# Substitutions in an antibody Fv against a cupin domain

The most distinctive residue at this site was a loop tryptophan, preceded by a histidine and a proline, with an acidic loop nearby. The target was a cupin domain-containing protein, possibly just one domain of it, and the binder was an antibody Fv. All structures and outcomes here were computed, so they are predictions of binding, not measurements.

Target sequence: MKIFDYRDVKAEKAEEDAKGLSVRWLITRETGAENFAIRLFEMEPDGYSPLHSHPWAHEVFILEGEGVVFAGGLERKFKAGDVIFVPPNELHQFKNTGERVVKFLCLIPYTGKR

Starting Fv: VH: EVQLVESGGGLVKPGGSLKLSCAASGFTVKFSDMSWVRQSPEKRLEWVAEVYGQAGFIYYPDTLTGRFTISRDNAKNTLYLEMTSLRSEDTAMYYCASKRSGVEYWGQGTLVTVSA VL: DIVMTQSPSSLAVSVGEKVTMSCRSSQSFPNLPNGGTLVAWFQQKPGQSPKMLIYWASNRYSGVPDRFTGSGSGTDFTLTISSVQAEDLAVYYCKQSYDGHTFGGGTKLEIK

In silico complex, binder last:
Amino acid sequence: MKIFDYRDVKAEKAEEDAKGLSVRWLITRETGAENFAIRLFEMEPDGYSPLHSHPWAHEVFILEGEGVVFAGGLERKFKAGDVIFVPPNELHQFKNTGERVVKFLCLIPYTGKR
Amino acid sequence: EVQLVESGGGLVKPGGSLKLSCAASGFTVKFSDMSWVRQSPEKRLEWVAEVYGQAGFIYYPDTLTGRFTISRDNAKNTLYLEMTSLRSEDTAMYYCASKRSGVEYWGQGTLVTVSA
Amino acid sequence: DIVMTQSPSSLAVSVGEKVTMSCRSSQSFPNLPNGGTLVAWFQQKPGQSPKMLIYWASNRYSGVPDRFTGSGSGTDFTLTISSVQAEDLAVYYCKQSYDGHTFGGGTKLEIK
């Protein structure tokens, strides 16, 4: 069993085409997980994730903050406590439209090659 | 300025192997979506492999699975394509590409010729 | 697989003429929040690598002349050259990037 504070995991830049977005890879294959990774994202005010699609899904839990998510051709508001599922290959983008940092957990399956 | 320089192409016999390199500058490979695209002698463009930025997930078109391996060395800021069991229909110009905010940057290509 | 079908396969025009070429996808694509679509156009001049002209269906890449216009949505996309110049001799490719990447077969533009 492993227990650690998420703040002990280094935050890294998420993607070149993101703004104000960092990621911590909390639970991974290096931790011993075989099927899923758990990542924590932090998004600054006016920040955004890339507008893109990819062959894997996102399973998201919004921990803090508020914003909008574009997915499946629609833009919807989100707030802390919301859960969001983005299917594989669905075009999506998250944006922080609030005045505070948005934090969210994102689970992704290990379905691609490493 | 973004630059992508492919190398490692050449003449190889059917069944052979070849490893292509793409040296990148002006951006960080680890944080970008990177791909290989080939152009046949008939000028058809075909996506060959892609690695998604920070997540590092790798995808191939169904038609090419099992023979080609994309990889990267983030410390060297370099993308690779290892090709095995080469066939004459793999003869093509191989381009390295990166994508940022919808905009794609392509290298000049490296030629792979597979012939007896 | 998503198929991108370009037409015509080739055409020849005089300098100053207007050219329209089409790209049709086998699936309808949703629009981006800004109204665009994940369809791009590339220009490949003789002896050169492909270069991006248009991204998100209608956005010109930096340095692309105003005579190039991309448009379309859903399944039908067009590239228009309002007044063809001699340096526009090239093959033009469209590409989708919603599910993998699929290129059209190209439209060869020749100058009379």

Numbering is sequential along each chain. Binder residues are marked VH or VL, and unmarked residues belong to the target. Each candidate was compared with the parent, the best design up to that point.

## VH Y to D at position 52 and G to R at position 56

Predicted affinity was far lower with these two CDR-H2 substitutions. VH Y52 had rested against target H54, P55 and W56, while VH G56 had no steady partner. The candidate could not be placed reliably. Losing the aromatic ring may have mattered, but so may replacing a flexible glycine with a bulky arginine.

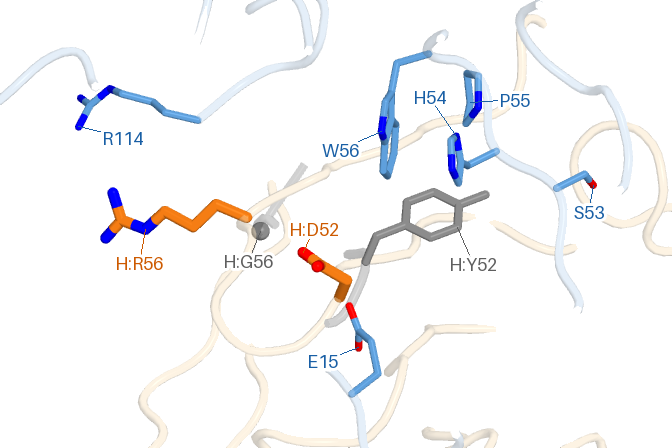
VH Y to D at position 52 and G to R at position 56, overlaid on the parent's pose near target H54, P55 and W56, with old side chains gray, new ones orange and target residues blue. Each close-up shows one of several predicted models, with close polar atoms joined by dashes; the text goes by what most predictions agree on, which may be fewer bonds.

## VH F to W at position 31 and S to Y at position 101; VL Y to Q at position 98 and D to L at position 99

This candidate scored below the parent. In CDR-H1, VH F31 had lain along target K13, E15 and E16, with a backbone hydrogen bond to E16. VH S101 and VL Y98 had only grazed D17 and N89, respectively, and VL D99 had no regular contact. With no dependable pose, the cause stayed unclear.

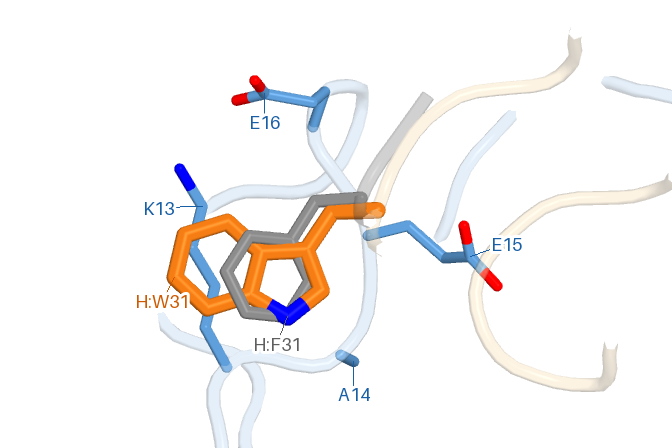
VH F to W at position 31, beside target K13 to E16.

## VH A to E at position 55, F to M at position 57 and R to K at position 100; VL P to K at position 33

The modelled interaction got much stronger, and this candidate became the parent. VH E55 kept the alanine's contacts with target W25 and W56, reached I108 and formed a salt bridge with R39, although it sat near the like-charged E15. VH M57 covered W56, I108 and Y110, as the phenylalanine had. In CDR-H3, VH K100 made salt bridges with E16 and D17, where the arginine had only packed.

VL K33 gave up the proline's contact with F70. Elsewhere, VH Y59 gained a hydrogen bond to T111, while VH F31 lost its backbone bond to E16. Better charge pairing was a plausible explanation, but no substitution was tested alone.

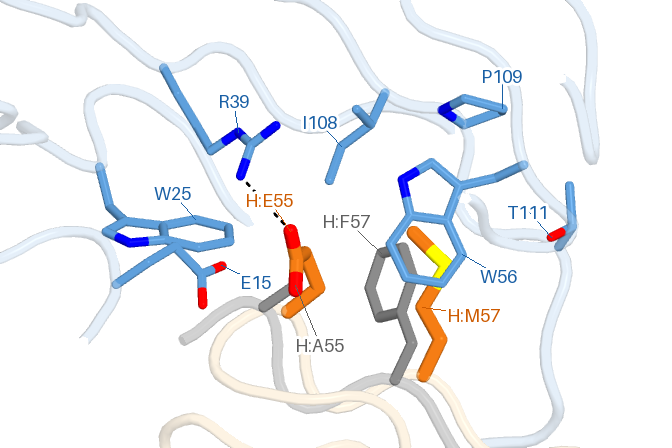
VH A to E at position 55 and F to M at position 57, among target W25, R39, W56 and I108.

## VH Q to P at position 54

This substitution raised predicted affinity and was carried forward. The glutamine had hydrogen-bonded to target E12 and touched W25, whereas the proline packed against E15. Proline restricts the backbone, so it may have steadied CDR-H2 enough to outweigh the lost bond.

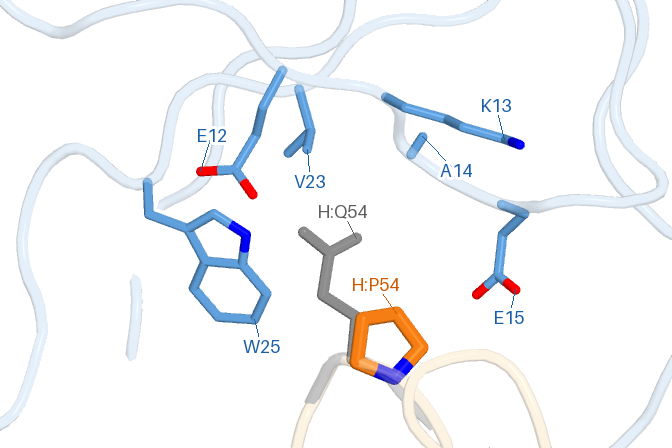
VH Q to P at position 54, near target E12, E15 and W25.

## VH P to Y at position 54 and K to H at position 100

The pair made a poorer predicted binder. VH Y54 traded the proline's packing for contact with target A14 and a hydrogen bond to the E15 backbone. VH H100 lacked the lysine's salt bridge to E16 and only brushed D17, and VH F31 lost K13 and A14. Histidine is mostly uncharged at neutral pH, which probably suited the acidic loop less well, though the tyrosine may have shared the blame.

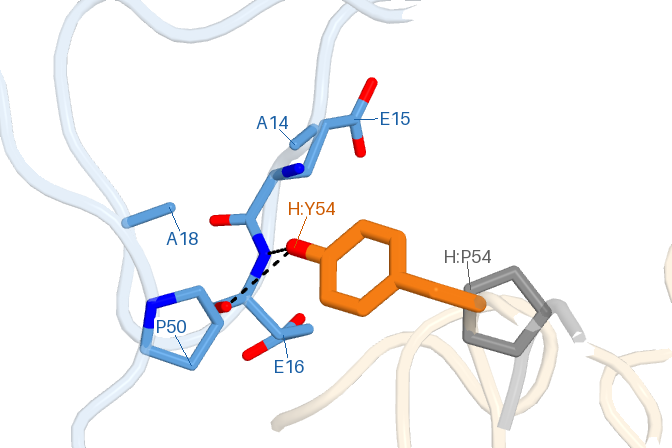
VH P to Y at position 54, beside target A14, E15 and E16.

## VL K to P at position 33 and S to D at position 97

This candidate scored above the parent and replaced it. The restored CDR-L1 proline packed against target G73, which the lysine had hardly reached. In CDR-L3, VL D97 only skimmed N89, like the serine before it. A compact ring plausibly fitted the target's glycine loop better, but its effect was not separated from the aspartate's.

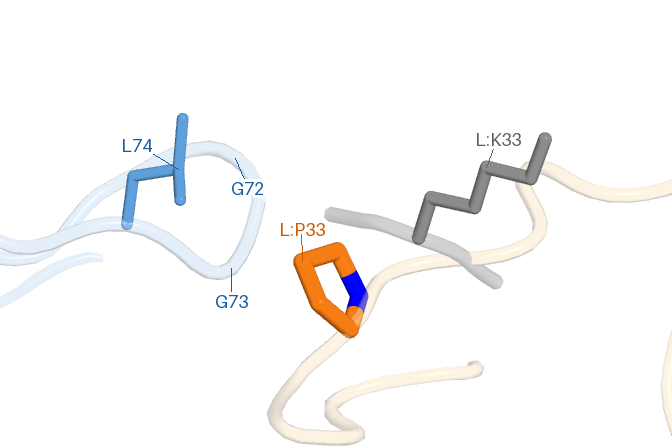
VL K to P at position 33, next to target G72, G73 and L74.

## VL N to G at position 34 and A to M at position 57

Predicted affinity was about the same, so the parent stayed. VL N34 had packed against target F70 and G73 and hydrogen-bonded to the G73 backbone. The glycine kept a bond to G73 through its own backbone, perhaps offsetting the lost packing, which included that of VL P33. Neither residue at VL position 57, in CDR-L2, steadily touched the target.

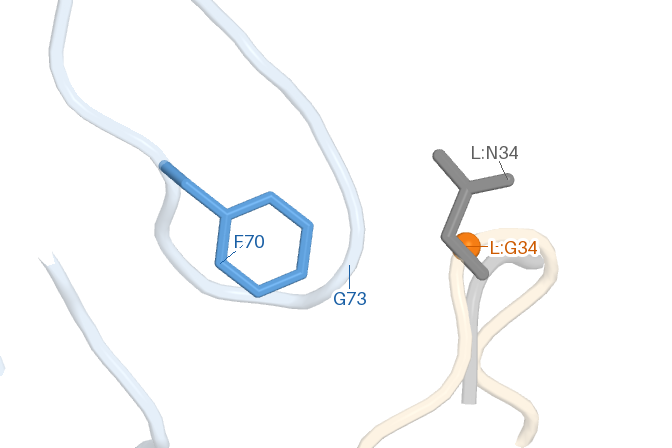
VL N to G at position 34, with target F70 and G73.

## VH I to E at position 58; VL G to E at position 36

Adding these two glutamates made the modelled interaction much weaker. VH E58 retained the isoleucine's backbone hydrogen bond to target K113. VL E36 pressed against L91, which the glycine had scarcely touched, and VL L38 lost S53. A charge beside a leucine may have been costly, though either substitution could have contributed.

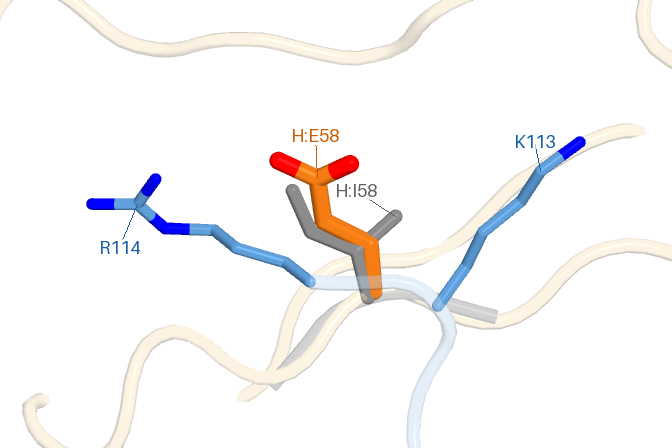
VH I to E at position 58, near target K113 and R114.

## VL N to G at position 34

On its own, this substitution scored far below the parent. This time the glycine held no steady contact in place of the asparagine's with target F70 and G73. VL P33 also lost G73, and VH S101 lost its hydrogen bond to the L51 backbone. The asparagine probably helped anchor CDR-L1, but the contacts did not explain why glycine had fared better alongside VL M57.

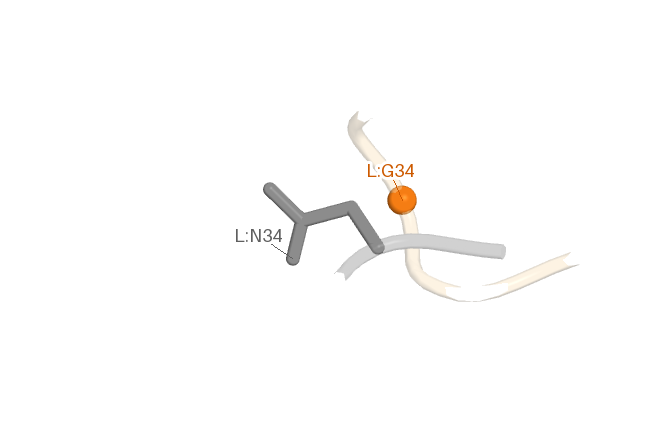
VL N to G at position 34, with the parent overlaid on the candidate's pose and no target residue close enough to draw.

## VL G to R at position 36

Predicted affinity fell sharply with this CDR-L1 arginine. It packed against target L51 and L91, well beyond the glycine's faint touch on L91. However, hydrogen bonds disappeared between VH I58 and K113, VH Y59 and T111, and VH S101 and L51. Together with the glutamate result, this suggested that a long, charged side chain of either sign disturbed the fit here.

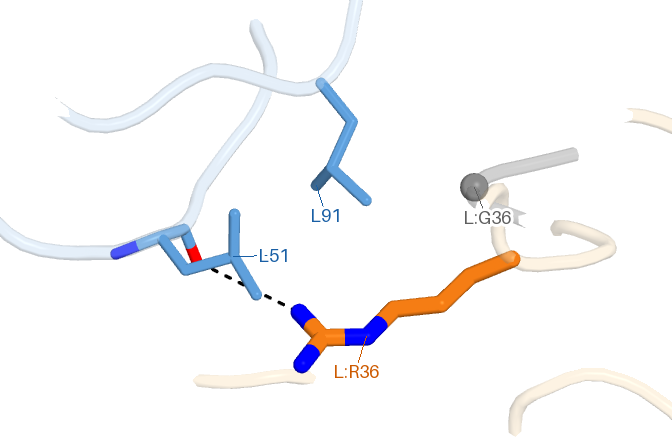
VL G to R at position 36, against target L51 and L91.

## VH I to E at position 58; VL Y to Q at position 98

The candidate was a poorer predicted binder. Both positions kept their backbone hydrogen bonds, VH E58 to target K113 and VL Q98 to N89. The losses lay in CDR-L1, where VL N34 let go of G73 and VL L38 of S53. The effect seemed indirect and could not be assigned to either substitution.

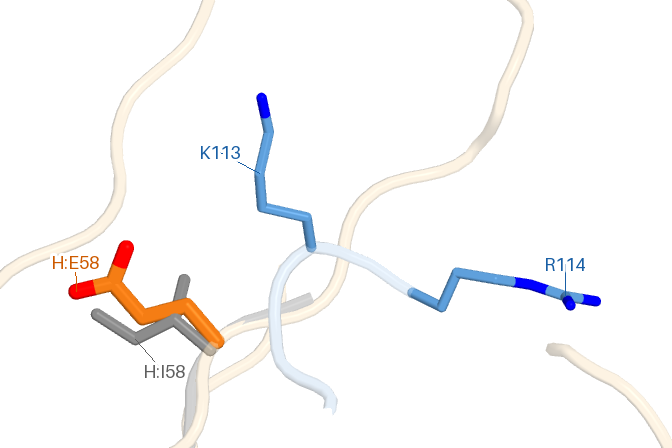
VH I to E at position 58, alongside target K113 and R114.

## VH P to F at position 54

Phenylalanine scored below proline. Its ring lay against target V23 and W25 instead of E15, and VL P33 lost G73. The new hydrophobic packing apparently did not repay the loss of proline's compact, constrained shape, a reading that also fitted the glutamine and tyrosine results.

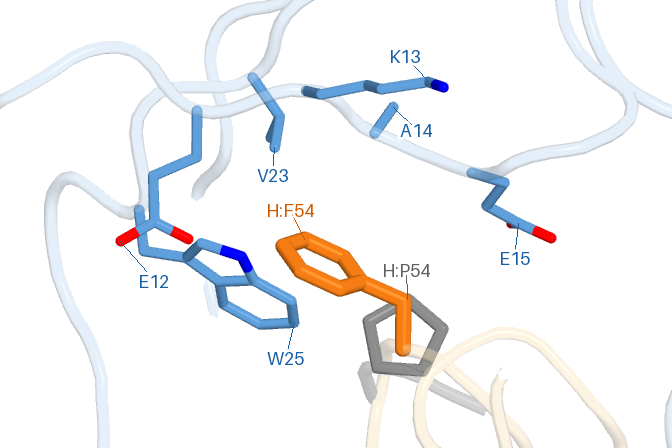
VH P to F at position 54, near target E15, V23 and W25.

## VH P to L at position 54 and S to G at position 101; VL L to R at position 32 and L to F at position 38

Predicted affinity was much lower, and the model found no convincing pose. In the parent, VH P54 had met target E15, and VH S101 had hydrogen-bonded to D17 and the L51 backbone. VL L32 had touched G72, and VL L38 had packed against S53 and N89. Glycine lacks the serine's hydroxyl, but that was only one possible cause among four.

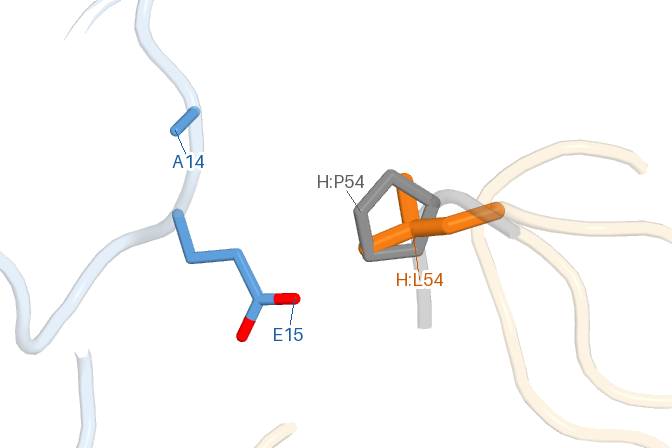
VH P to L at position 54, beside target A14 and E15.

## VH Y to W at position 52; VL L to I at position 32, P to R at position 33 and L to Y at position 38

The modelled interaction weakened greatly. VH W52 kept the tyrosine's partners, target H54, P55 and W56. At VL position 32, contact moved from G72 to L91, and VL Y38 replaced packing on S53 and N89 with a hydrogen bond to S53. VL R33 left G73 for L51 and came near the positive K95. Charge repulsion and a shifted CDR-L1 may both have hurt, while the tryptophan's own effect remained unknown.

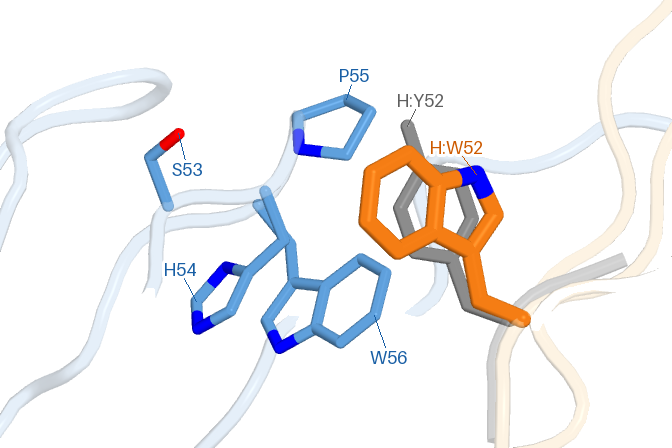
VH Y to W at position 52, against target H54, P55 and W56.

## VH F to N at position 31 and P to Y at position 54

This pair scored far below the parent and gave no trustworthy pose. VH F31 had spanned target K13 to E16, and VH P54 had packed against E15. Both substitutions therefore altered contacts with the same loop, and a small polar asparagine probably could not replace the broad phenyl ring.

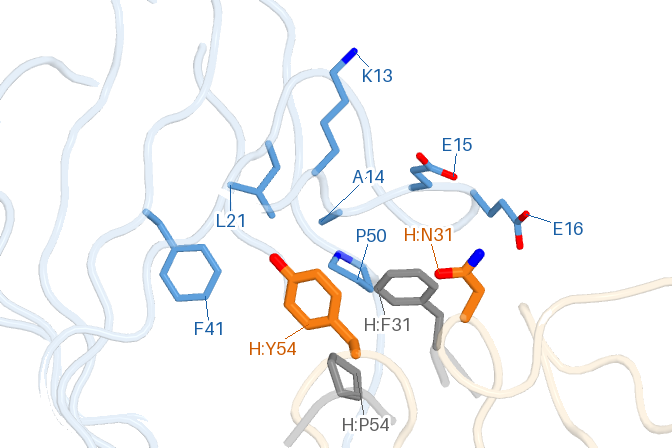
VH F to N at position 31 and P to Y at position 54, around target K13 to E16.

## VH E to W at position 55, M to Y at position 57, Y to W at position 59 and S to F at position 101

These four aromatic substitutions made a much poorer predicted binder. VH E55, M57 and Y59 had all packed around target W56. The candidate removed the side chains that bonded to R39, T111 and D17, and it had no reliable placement. Crowding and lost polar partners were both plausible causes.

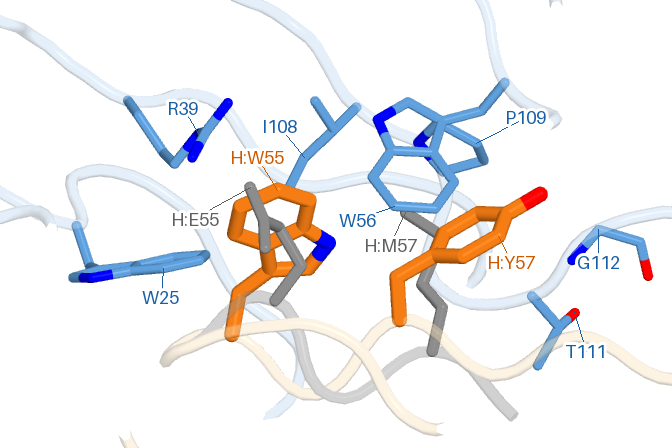
VH E to W at position 55 and M to Y at position 57, among target W25, R39, W56 and I108.

## The best design and what the target wants

The best design was the parent that emerged from VL K to P at position 33 and S to D at position 97. It differed from the start by VH P54, E55, M57 and K100 and VL D97. Its predicted affinity was far higher than the starting Fv's, and its interface was modelled with confidence.

Final Fv: VH: EVQLVESGGGLVKPGGSLKLSCAASGFTVKFSDMSWVRQSPEKRLEWVAEVYGPEGMIYYPDTLTGRFTISRDNAKNTLYLEMTSLRSEDTAMYYCASKKSGVEYWGQGTLVTVSA VL: DIVMTQSPSSLAVSVGEKVTMSCRSSQSFPNLPNGGTLVAWFQQKPGQSPKMLIYWASNRYSGVPDRFTGSGSGTDFTLTISSVQAEDLAVYYCKQDYDGHTFGGGTKLEIK

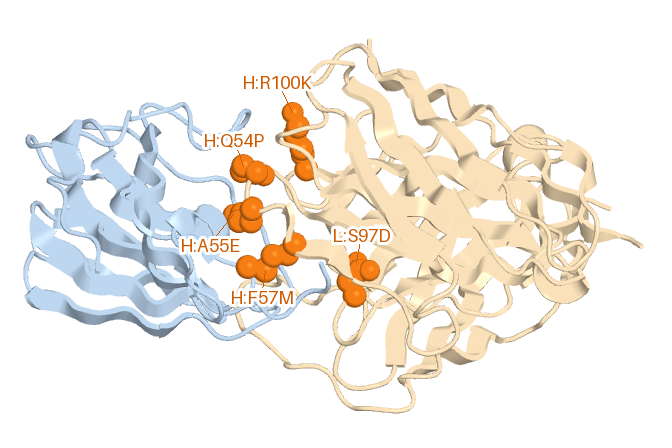
The final complex, with the target pale blue, the binder pale orange and side chains that differ from the start as orange spheres.

The predictions favored CDR-H2 wrapped around target W56, with aromatic VH Y52 and Y59, hydrophobic VH M57, and acidic VH E55 reaching R39. Along the acidic loop, they favored a ring at VH F31, compact VH P54, positive VH K30 and K100 facing E12 and E16, and a small hydrogen-bond donor at VH S101. In CDR-L1, they favored VL P33 and N34 against the F70 to G73 stretch, with VL G36 left small.

Single substitutions argued against phenylalanine at VH position 54, arginine at VL position 36 and, less consistently, glycine at VL position 34. The other preferences rested on contacts and grouped substitutions, so they were less certain. Overall, the predictions favored matched charges and preserved hydrogen bonds over added bulk.